# Shaping a minibinder for a bacterial single-stranded DNA-binding protein

The starting design is a helical minibinder of 92 residues that sits against the strands of the single-stranded DNA-binding protein from Pedobacter sp. BAL39. All structures and binding outcomes here are computed; none is measured.

Target sequence: MEMEKLRNSVYLMGNAGTDLIVVNFSEGRKMARVSLAVNEFYKNSAGEAISHTQWFNLVFWGKTVAIAEALVKKGKMLCVAGRLNTQSYVDKKGNQRFTTEIFVNNLQEDE

Starting binder: GYKFKKEEREKIIQIIRNFLQIILADGGLYGYDKKEKKDIQKYLLKLLKSLKKAGDLEFFREVRFAVEYRASYYQDKPDKKKARKKILKAVQ

This is the structural model for those sequences.
């Protein structure tokens, strides 16, 4: 087990919420992004089947942009390996708030 | 021109990110009303103008990137179009 993967790794499977959004920055840098819907199923304390969808922001840089351009389409089932990238900010009350993105390093379609 | 130190760069970028989040983000608003958001936008535009005028070109590219990155999340949001365009113009 590589220690760097142990420090910050995520593996997700879900459906693309949109077509890929490609962003070209003024310095010639390119990135892409798409939301990923991950459905989870569990039973609540009453034994009822509950579905829960979590939304994640996928971000692609460098060579993964081309892979995303080839594979990502709205609704497509995607298998994602990447790392969390968290940014913080402070609200009006002084509370620290966080936003999180997933920087994708491997992307595969699930059939 | 002035050359920003690493610690100064990090603090300024965080302030810019914080202001962008307040101005552009929807929903779970961070306690700011419309007038306060507009005042913060005005302050951000002054800050960006001051940073551009300072002449640290390397750092200003970093500033421009931070602005463009966050603004890209709202490029297809009609209610954010005016704010987004003004802020992007300020880093051109």
């Amino acid at each position: 087990m590589e220690m760097e993967k142990l420090r910050n790794s995520v593996y997700l499977m879900g459906n693309a919420g949109t077509d890929l959004i490609v962003v070209n920055f003024s310095e010639g840098r390119k990135m892409a992004r798409v939301s990923l819907a991950v459905n989870e199923f569990y039973k609540n304390s009453a034994g009822e089947a509950i579905s829960h969808t979590q939304w994640f922001n996928l971000v692609f840089w460098g060579k993964t942009v081309a892979i995303a351009e080839a594979l990502v389409k709205k609704g497509k089932m995607l298998c994602v390996a990447g790392r969390l990238n968290t940014q913080s900010y402070v609200d009006k009350k002084g509370n620290q708030r966080f936003t999180t993105e997933i920087f994708v390093n491997n992307l595969q379609e699930d059939e | 021109g002035y050359k920003f130190k690493k610690e100064e760069r990090e603090k300024i970028i965080q302030i810019i990110r914080n202001f962008l989040q307040i101005i552009l983000a929807d929903g779970g608003l961070y306690g700011y009303d419309k007038k306060e958001k507009k005042d913060i936008q005005k302050y951000l535009l002054k800050l960006l103008k001051s940073l551009k005028k300072a002449g640290d070109l390397e750092f200003f590219r970093e500033v421009r990137f931070a602005v463009e990155y966050r603004a890209s999340y709202y490029q297809d949001k009609p209610d954010k179009k005016k704010a987004r365009k003004k802020i992007l113009k300020a880093v051109q």

The binder's helix 3 lays Phe65 and Tyr69 against a hydrophobic patch formed by target Phe25, Met31 and Trp61, and reaches target Arg33 and Glu101. Helix 1, the following loop and helix 2 meet the target stretch from Ser88 to Arg97. Each variant is built on and compared with the best design so far, called the template.

## F65Q

Q: Binder Phe65, in helix 3, rests against target Phe25, Arg29 and Trp61. What does glutamine do here?

A: The variant ranks far worse and is dropped. It cannot be placed reliably on the target, probably because a polar amide covers the aromatic patch poorly.

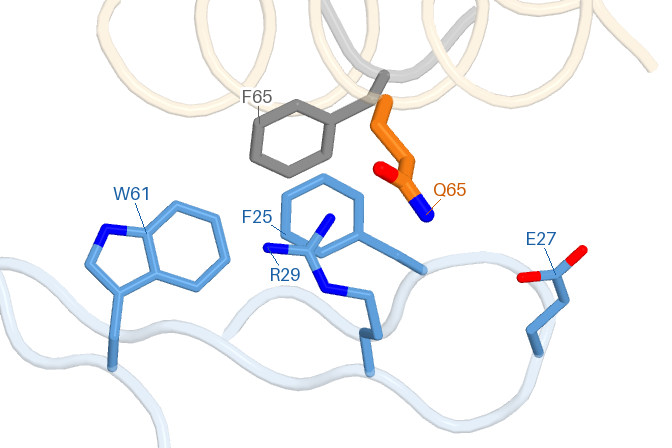
F65Q near target Phe25, Arg29 and Trp61, with the old side chain gray, the new one orange and target residues blue. Only one of the repeated predictions is pictured each time, with dashes for its possible hydrogen bonds; the description keeps to bonds found in a majority of the models.

## N18F

Q: Binder Asn18, in helix 1, touches target Tyr89 and hydrogen-bonds to the backbone of target Val90. How does phenylalanine compare?

A: Predicted affinity decreases, so Asn18 stays. No dependable pose emerges, but a likely cost is that phenylalanine's side chain cannot make that hydrogen bond.

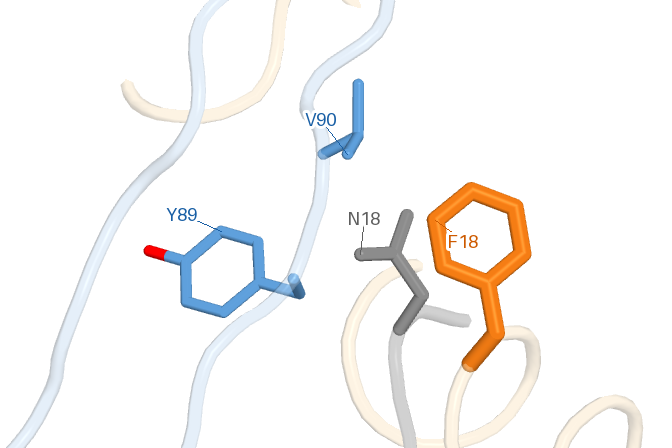
N18F beside target Tyr89 and Val90.

## Q21E

Q: Binder Gln21, in helix 1, lies against target Tyr89. What happens when its amide becomes a carboxylate?

A: The variant is predicted to bind far better and becomes the template. Glu21 still touches Tyr89, while binder Arg61 loses contact with target Glu27. These contacts do not explain the gain; longer-range attraction to the target's basic residues is one possibility.

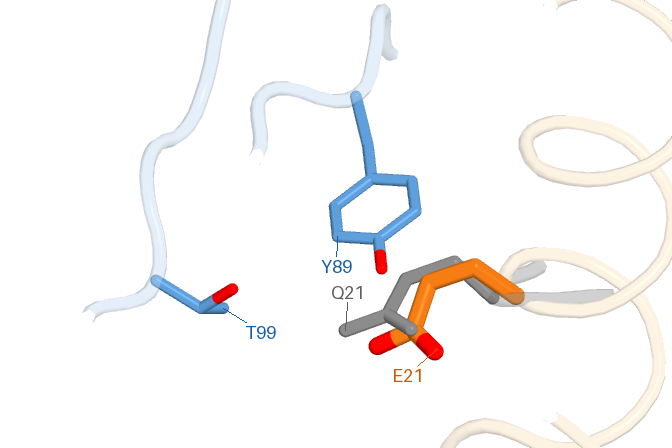
Q21E with target Tyr89 and Thr99.

## Y73R+D76L

Q: Binder Tyr73, in helix 3, leans on target Arg33 and hydrogen-bonds to target Glu101. Binder loop residue Asp76 grazes target Ile21 and Arg33. How do arginine and leucine fare?

A: The pair ranks far worse and is set aside. Arg73 forms a salt bridge with Glu101 but lies near the similarly charged Arg33, and Leu76 meets Ile21. Some contacts appear elsewhere, but binder Arg64 loses its salt bridge to target Glu27, binder Ser72 loses its backbone hydrogen bond to Arg33, and binder Arg70 switches from target Tyr89 to Gln87. This rearrangement may be the cost, though neither change can be blamed alone.

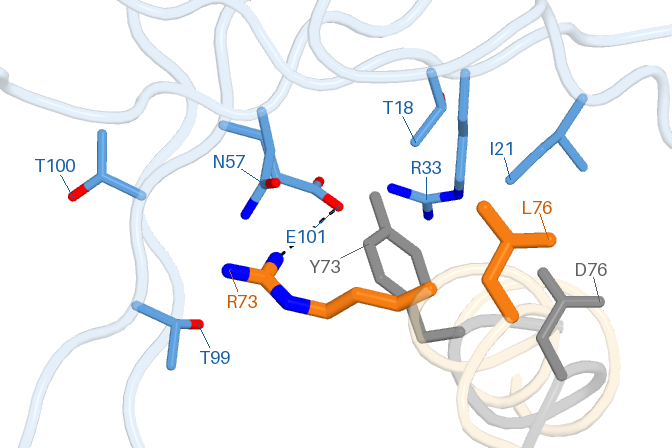
Y73R+D76L with target Ile21, Arg33 and Glu101.

## D26P+R70Q+Y73R

Q: Binder Asp26 sits in a loop without lasting target contact. In helix 3, Arg70 hydrogen-bonds to target Tyr89, and Tyr73 meets target Arg33 and Glu101. What follows from proline, glutamine and arginine, respectively?

A: Predicted affinity increases greatly, and all three changes enter the template. Gln70 both hydrogen-bonds to Tyr89 and rests against it, Arg73 forms a salt bridge with Glu101, and binder Asp76 settles against target Ile21. Pro26 makes no lasting contact but may stiffen its loop. Moving the positive charge from position 70 to 73 plausibly suits Glu101, although the contributions cannot be separated.

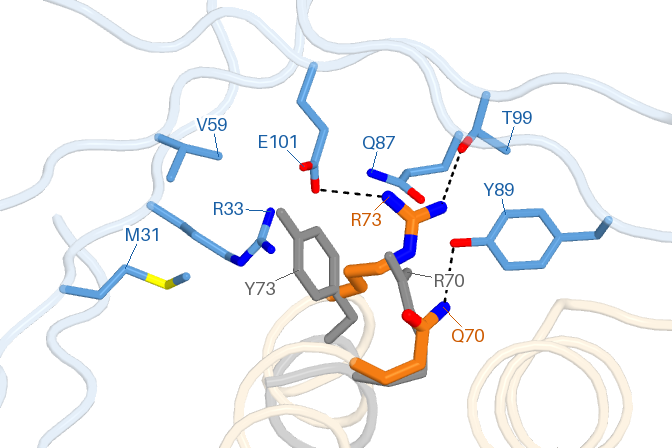
R70Q+Y73R with target Arg33, Tyr89 and Glu101.

## E36L+Q70L

Q: Binder Glu36, in helix 2, forms a salt bridge with target Lys92, and binder Gln70 hydrogen-bonds to target Tyr89. What if both become leucine?

A: The changes are predicted to destabilize the complex severely and are discarded. No trustworthy pose results. Leucine can make neither polar interaction, so either loss, or both, could be responsible.

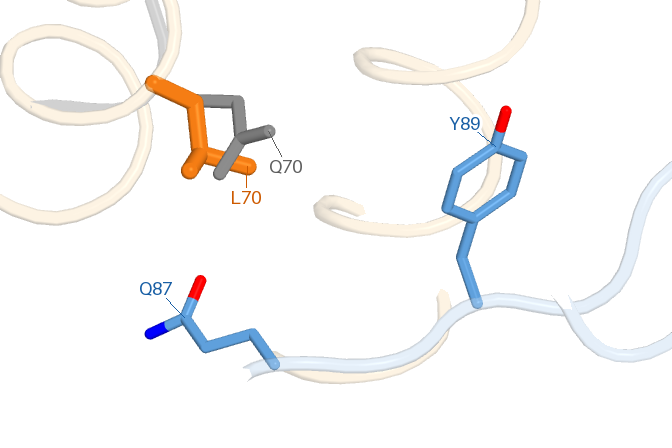
Q70L near target Gln87 and Tyr89.

## L29E+K35E+I87L

Q: Binder loop residue Leu29 brushes target Arg97, while Lys35 in helix 2 and Ile87 in helix 4 have no regular target partner. What do two glutamates and a leucine bring?

A: The variant ranks about the same, leaving the template unchanged. Glu29 makes a backbone hydrogen bond with Arg97, and the other new residues remain unengaged. Binder Arg17 gains a hydrogen bond to target Gln87 as binder Arg64 loses its salt bridge to target Glu27, so the effects may cancel.

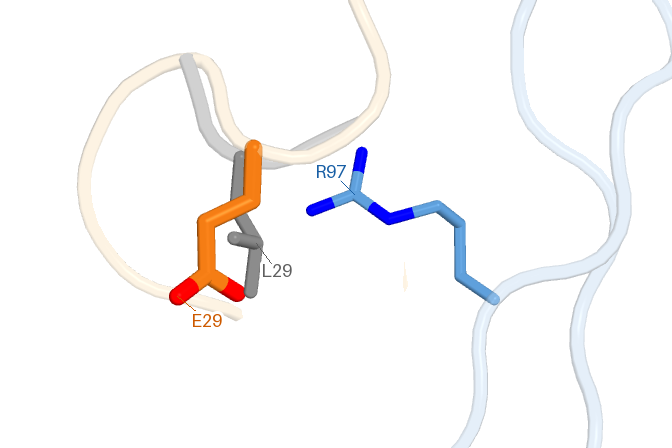
L29E beside target Arg97.

## N18L+S72W

Q: Binder Asn18 touches target Tyr89 and hydrogen-bonds to the Val90 backbone. Binder Ser72, in helix 3, touches target Val23 and hydrogen-bonds to target Arg33. How do leucine and tryptophan compare?

A: The variant is predicted to bind far worse and is not kept. Its placement is uncertain. Leucine gives up asparagine's hydrogen bond, and tryptophan may be too bulky for serine's space against the strands.

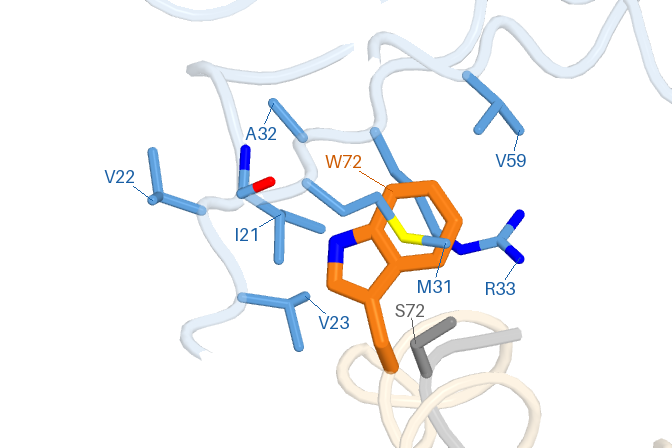
S72W, laid onto the template's pose, near target Val23, Met31 and Arg33.

## Q75V+K86A

Q: Binder loop residue Gln75 rests on target Ile21, whereas Lys86 in helix 4 has no persistent target contact. What is the effect of valine and alanine?

A: This pair ranks better and is carried forward. Val75 only skims target Ile21 and Val23, and Ala86 stays unengaged. Binder Glu68, however, now fits against target Ser26, and binder Ser72 against target Phe25. Either change may help indirectly by adjusting how helix 3 sits.

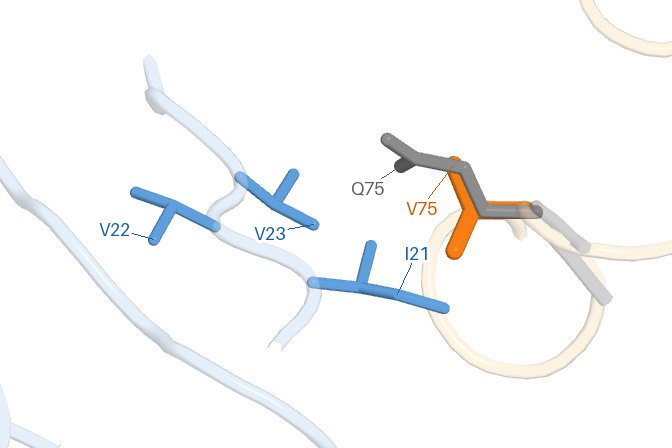
Q75V with target Ile21, Val22 and Val23.

## E21A

Q: Binder Glu21 lies against target Tyr89. What does alanine do in its place?

A: The variant ranks worse, so Glu21 remains. Ala21 still touches Tyr89, though binder Ser72 loses its backbone hydrogen bond to target Arg33. Since glutamine and alanine both reach the ring yet trail glutamate, the negative charge probably matters.

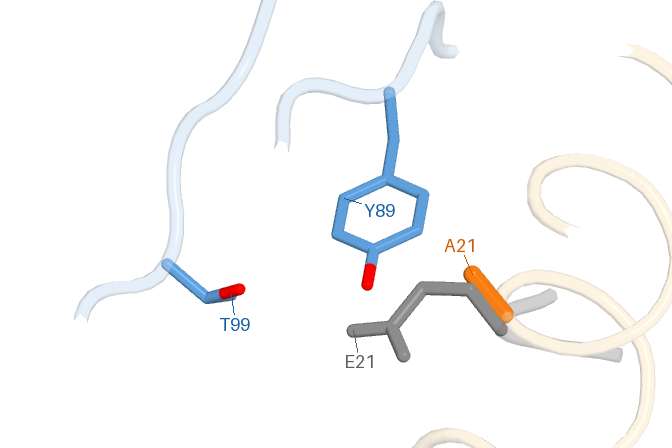
E21A with target Tyr89 and Thr99.

## F65Y

Q: Binder Phe65 contacts target Phe25, Arg29 and Trp61. What happens when its ring gains a hydroxyl?

A: Predicted affinity decreases, and Phe65 is retained. Tyr65 keeps Arg29 and hydrogen-bonds to target Glu27, but leaves Phe25 and Trp61. Binder Tyr69 also loses Phe25, while binder Glu68 gains a salt bridge with Arg29. The new polar contacts apparently do not repay the lost aromatic packing.

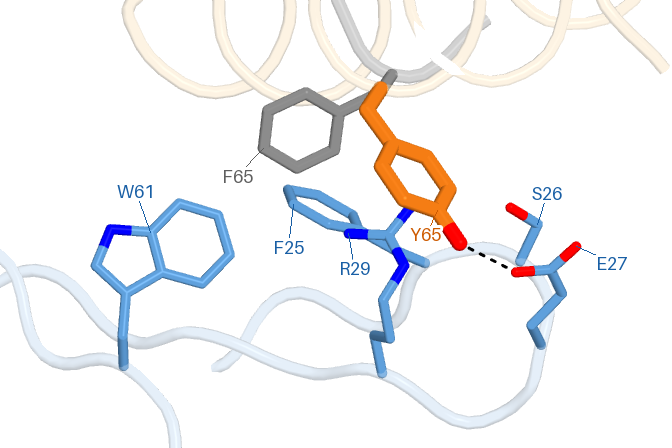
F65Y among target Phe25, Glu27, Arg29 and Trp61.

## E21Q+R73Y

Q: Binder Glu21 touches target Tyr89. Binder Arg73 hydrogen-bonds to that tyrosine, lies against target Arg33 and pairs with target Glu101. How do the starting residues fare in the present template?

A: They are predicted to destabilize the complex greatly, and the template stands. Gln21 keeps the Tyr89 contact, Tyr73 offers Glu101 a hydrogen bond instead of a salt bridge, and binder Gln70 lets go of Tyr89. Both charges may contribute, but the earlier Q21E result suggests that position 21 alone could explain much of the drop.

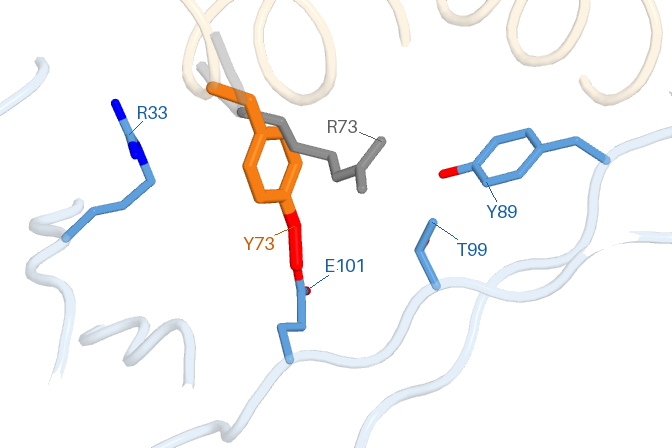
R73Y with target Arg33, Tyr89 and Glu101.

## Q14D+F65L+E68D

Q: Binder Gln14, in helix 1, hydrogen-bonds to the backbone of target Ser88. In helix 3, Phe65 covers the aromatic patch, and Glu68 touches target Phe25 and hydrogen-bonds to target Ser26. What do aspartate, leucine and aspartate do?

A: The variant ranks far worse and is dropped, with no reliable pose to inspect. All three side chains are smaller and may fall short of their partners, but their effects cannot be told apart.

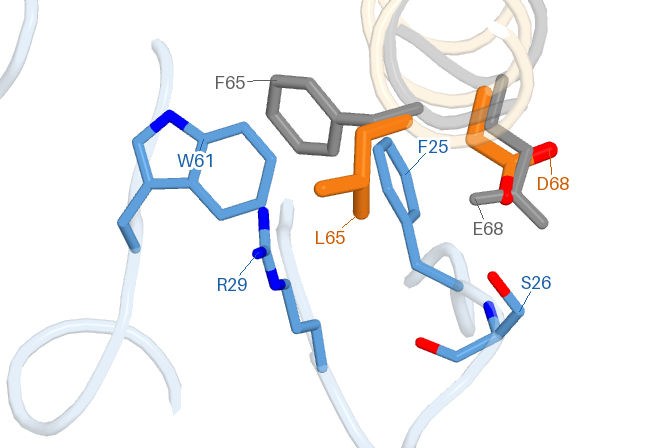
F65L+E68D, overlaid on the template's pose, with target Phe25, Ser26, Arg29 and Trp61.

## F65Q+Y69D

Q: Binder Phe65 shares target Phe25 and Trp61 with binder Tyr69, which also touches target Met31 and Phe103 and hydrogen-bonds to target Glu101. What if they become glutamine and aspartate?

A: Predicted affinity decreases sharply, and both rings stay. The binder finds no well-defined placement, probably for lack of hydrophobic cover. F65Q alone already ranks far worse in the starting design, so the share of Y69D is unknown.

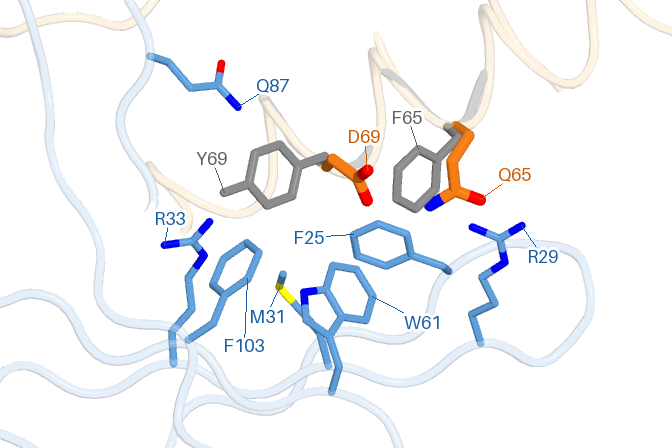
F65Q+Y69D, laid onto the template's pose, near target Phe25, Met31, Trp61 and Phe103.

## L29E

Q: Binder Leu29 now rests against target Arg97. What does glutamate do as the only change?

A: Predicted binding is essentially unchanged, so Leu29 stays. Glu29 makes a salt bridge and a backbone hydrogen bond with Arg97. These may only offset the lost packing and the cost of stripping water from charged groups.

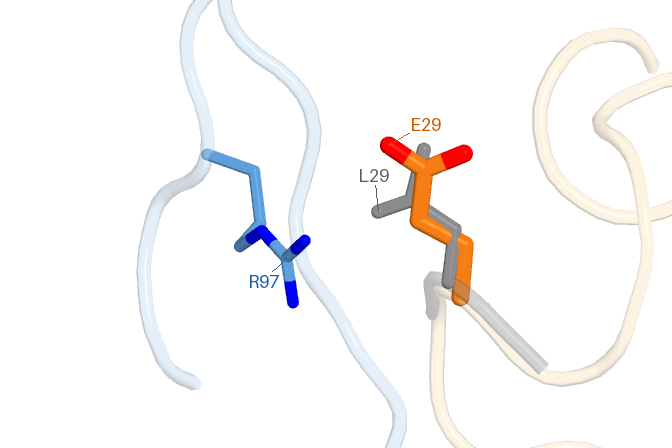
L29E with target Arg97.

## R61K

Q: Binder Arg61, in helix 3, forms a salt bridge with target Glu27. How does lysine compare?

A: The two rank about level, and the template keeps Arg61. Lys61 makes only glancing contact with Glu27, suggesting that this salt bridge to a target loop contributes little.

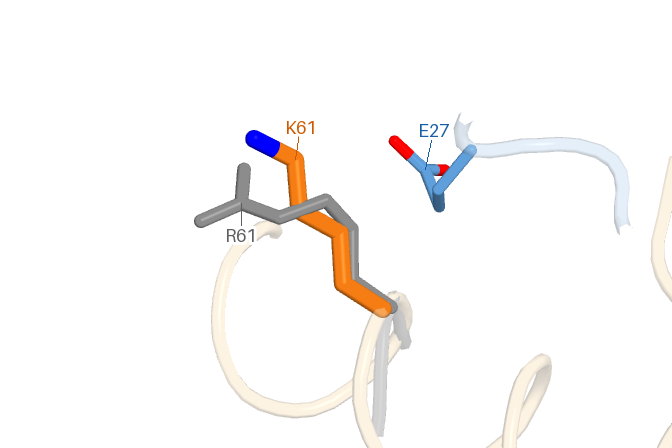
R61K beside target Glu27.

## S72I

Q: Binder Ser72 fits against target Val23, Phe25 and Met31 and hydrogen-bonds to target Arg33. What happens with isoleucine?

A: The variant is predicted to bind far worse, so serine stays. Ile72 touches Val23, Phe25 and Arg33 without the hydrogen bonds, and binder Glu68, Tyr69 and Arg73 each lose some packing. The larger, branched side chain probably pushes helix 3 out of its close fit.

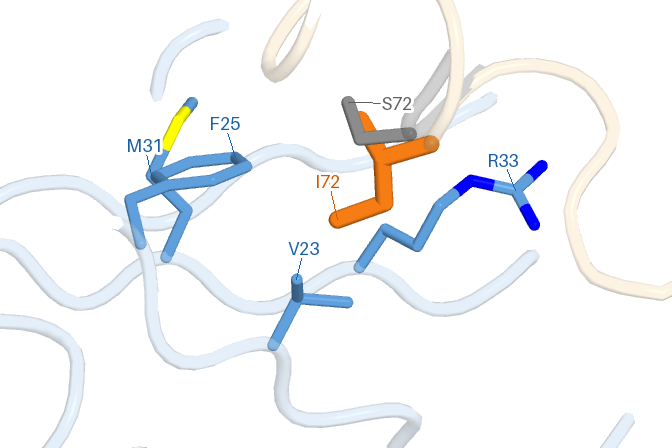
S72I among target Val23, Phe25, Met31 and Arg33.

## R17L+S72E

Q: Binder Arg17, in helix 1, grazes target Gln87 and Tyr89, while binder Ser72 sits by the hydrophobic patch and hydrogen-bonds to target Arg33. How do leucine and glutamate fare?

A: The pair ranks far worse and is not adopted. Leu17 makes similarly faint contacts. Glu72 forms a salt bridge with Arg33 but loses target Met31, and binder Glu68, Tyr69 and Arg73 again lose packing. The resemblance to S72I points to crowding at position 72, though R17L may contribute.

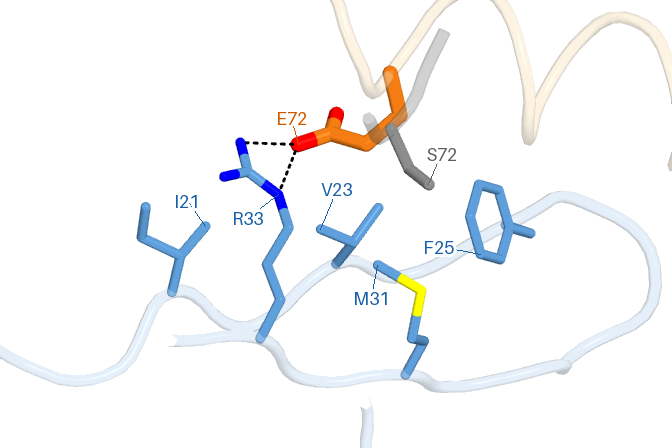
S72E with target Val23, Phe25, Met31 and Arg33.

## The final design

The best design carries Q21E+D26P+R70Q+Y73R+Q75V+K86A. It ranks far better than the start, and its interface is predicted with confidence.

Final binder: GYKFKKEEREKIIQIIRNFLEIILAPGGLYGYDKKEKKDIQKYLLKLLKSLKKAGDLEFFREVRFAVEYQASRYVDKPDKKKARKAILKAVQ

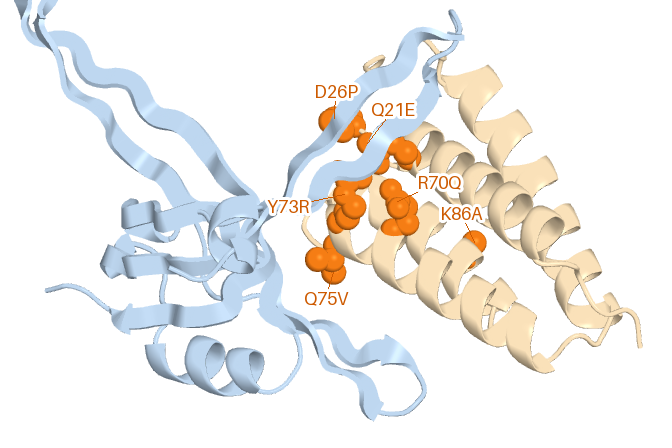
The final complex, with the target pale blue, the binder pale orange and side chains that differ from the start as orange spheres.

## What this target wants from a binder

The predictions favor a closely seated helix 3, with phenylalanine at binder position 65 and tyrosine at 69 covering target Phe25, Met31, Trp61 and Phe103. Position 72 appears to need a small hydrogen-bonding residue such as serine beside target Arg33.

Around target Tyr89, glutamate at binder position 21 has the clearest support. Binder Gln70 and Arg73, which engage target Tyr89 and Glu101, are favored as part of a combination. The best model also keeps hydrogen bonds from binder Gln14, Asn18 and Glu68 to the target backbone, and a salt bridge from binder Glu36 to target Lys92, though of these only Asn18 is tested alone.

The predictions argue against polar groups at binder position 65, larger side chains at 72, and hydrophobic replacements for Asn18 or for Glu36 and Gln70 together. Positions 29 and 61 tolerate the changes tried, and an extra salt bridge does not by itself raise predicted affinity.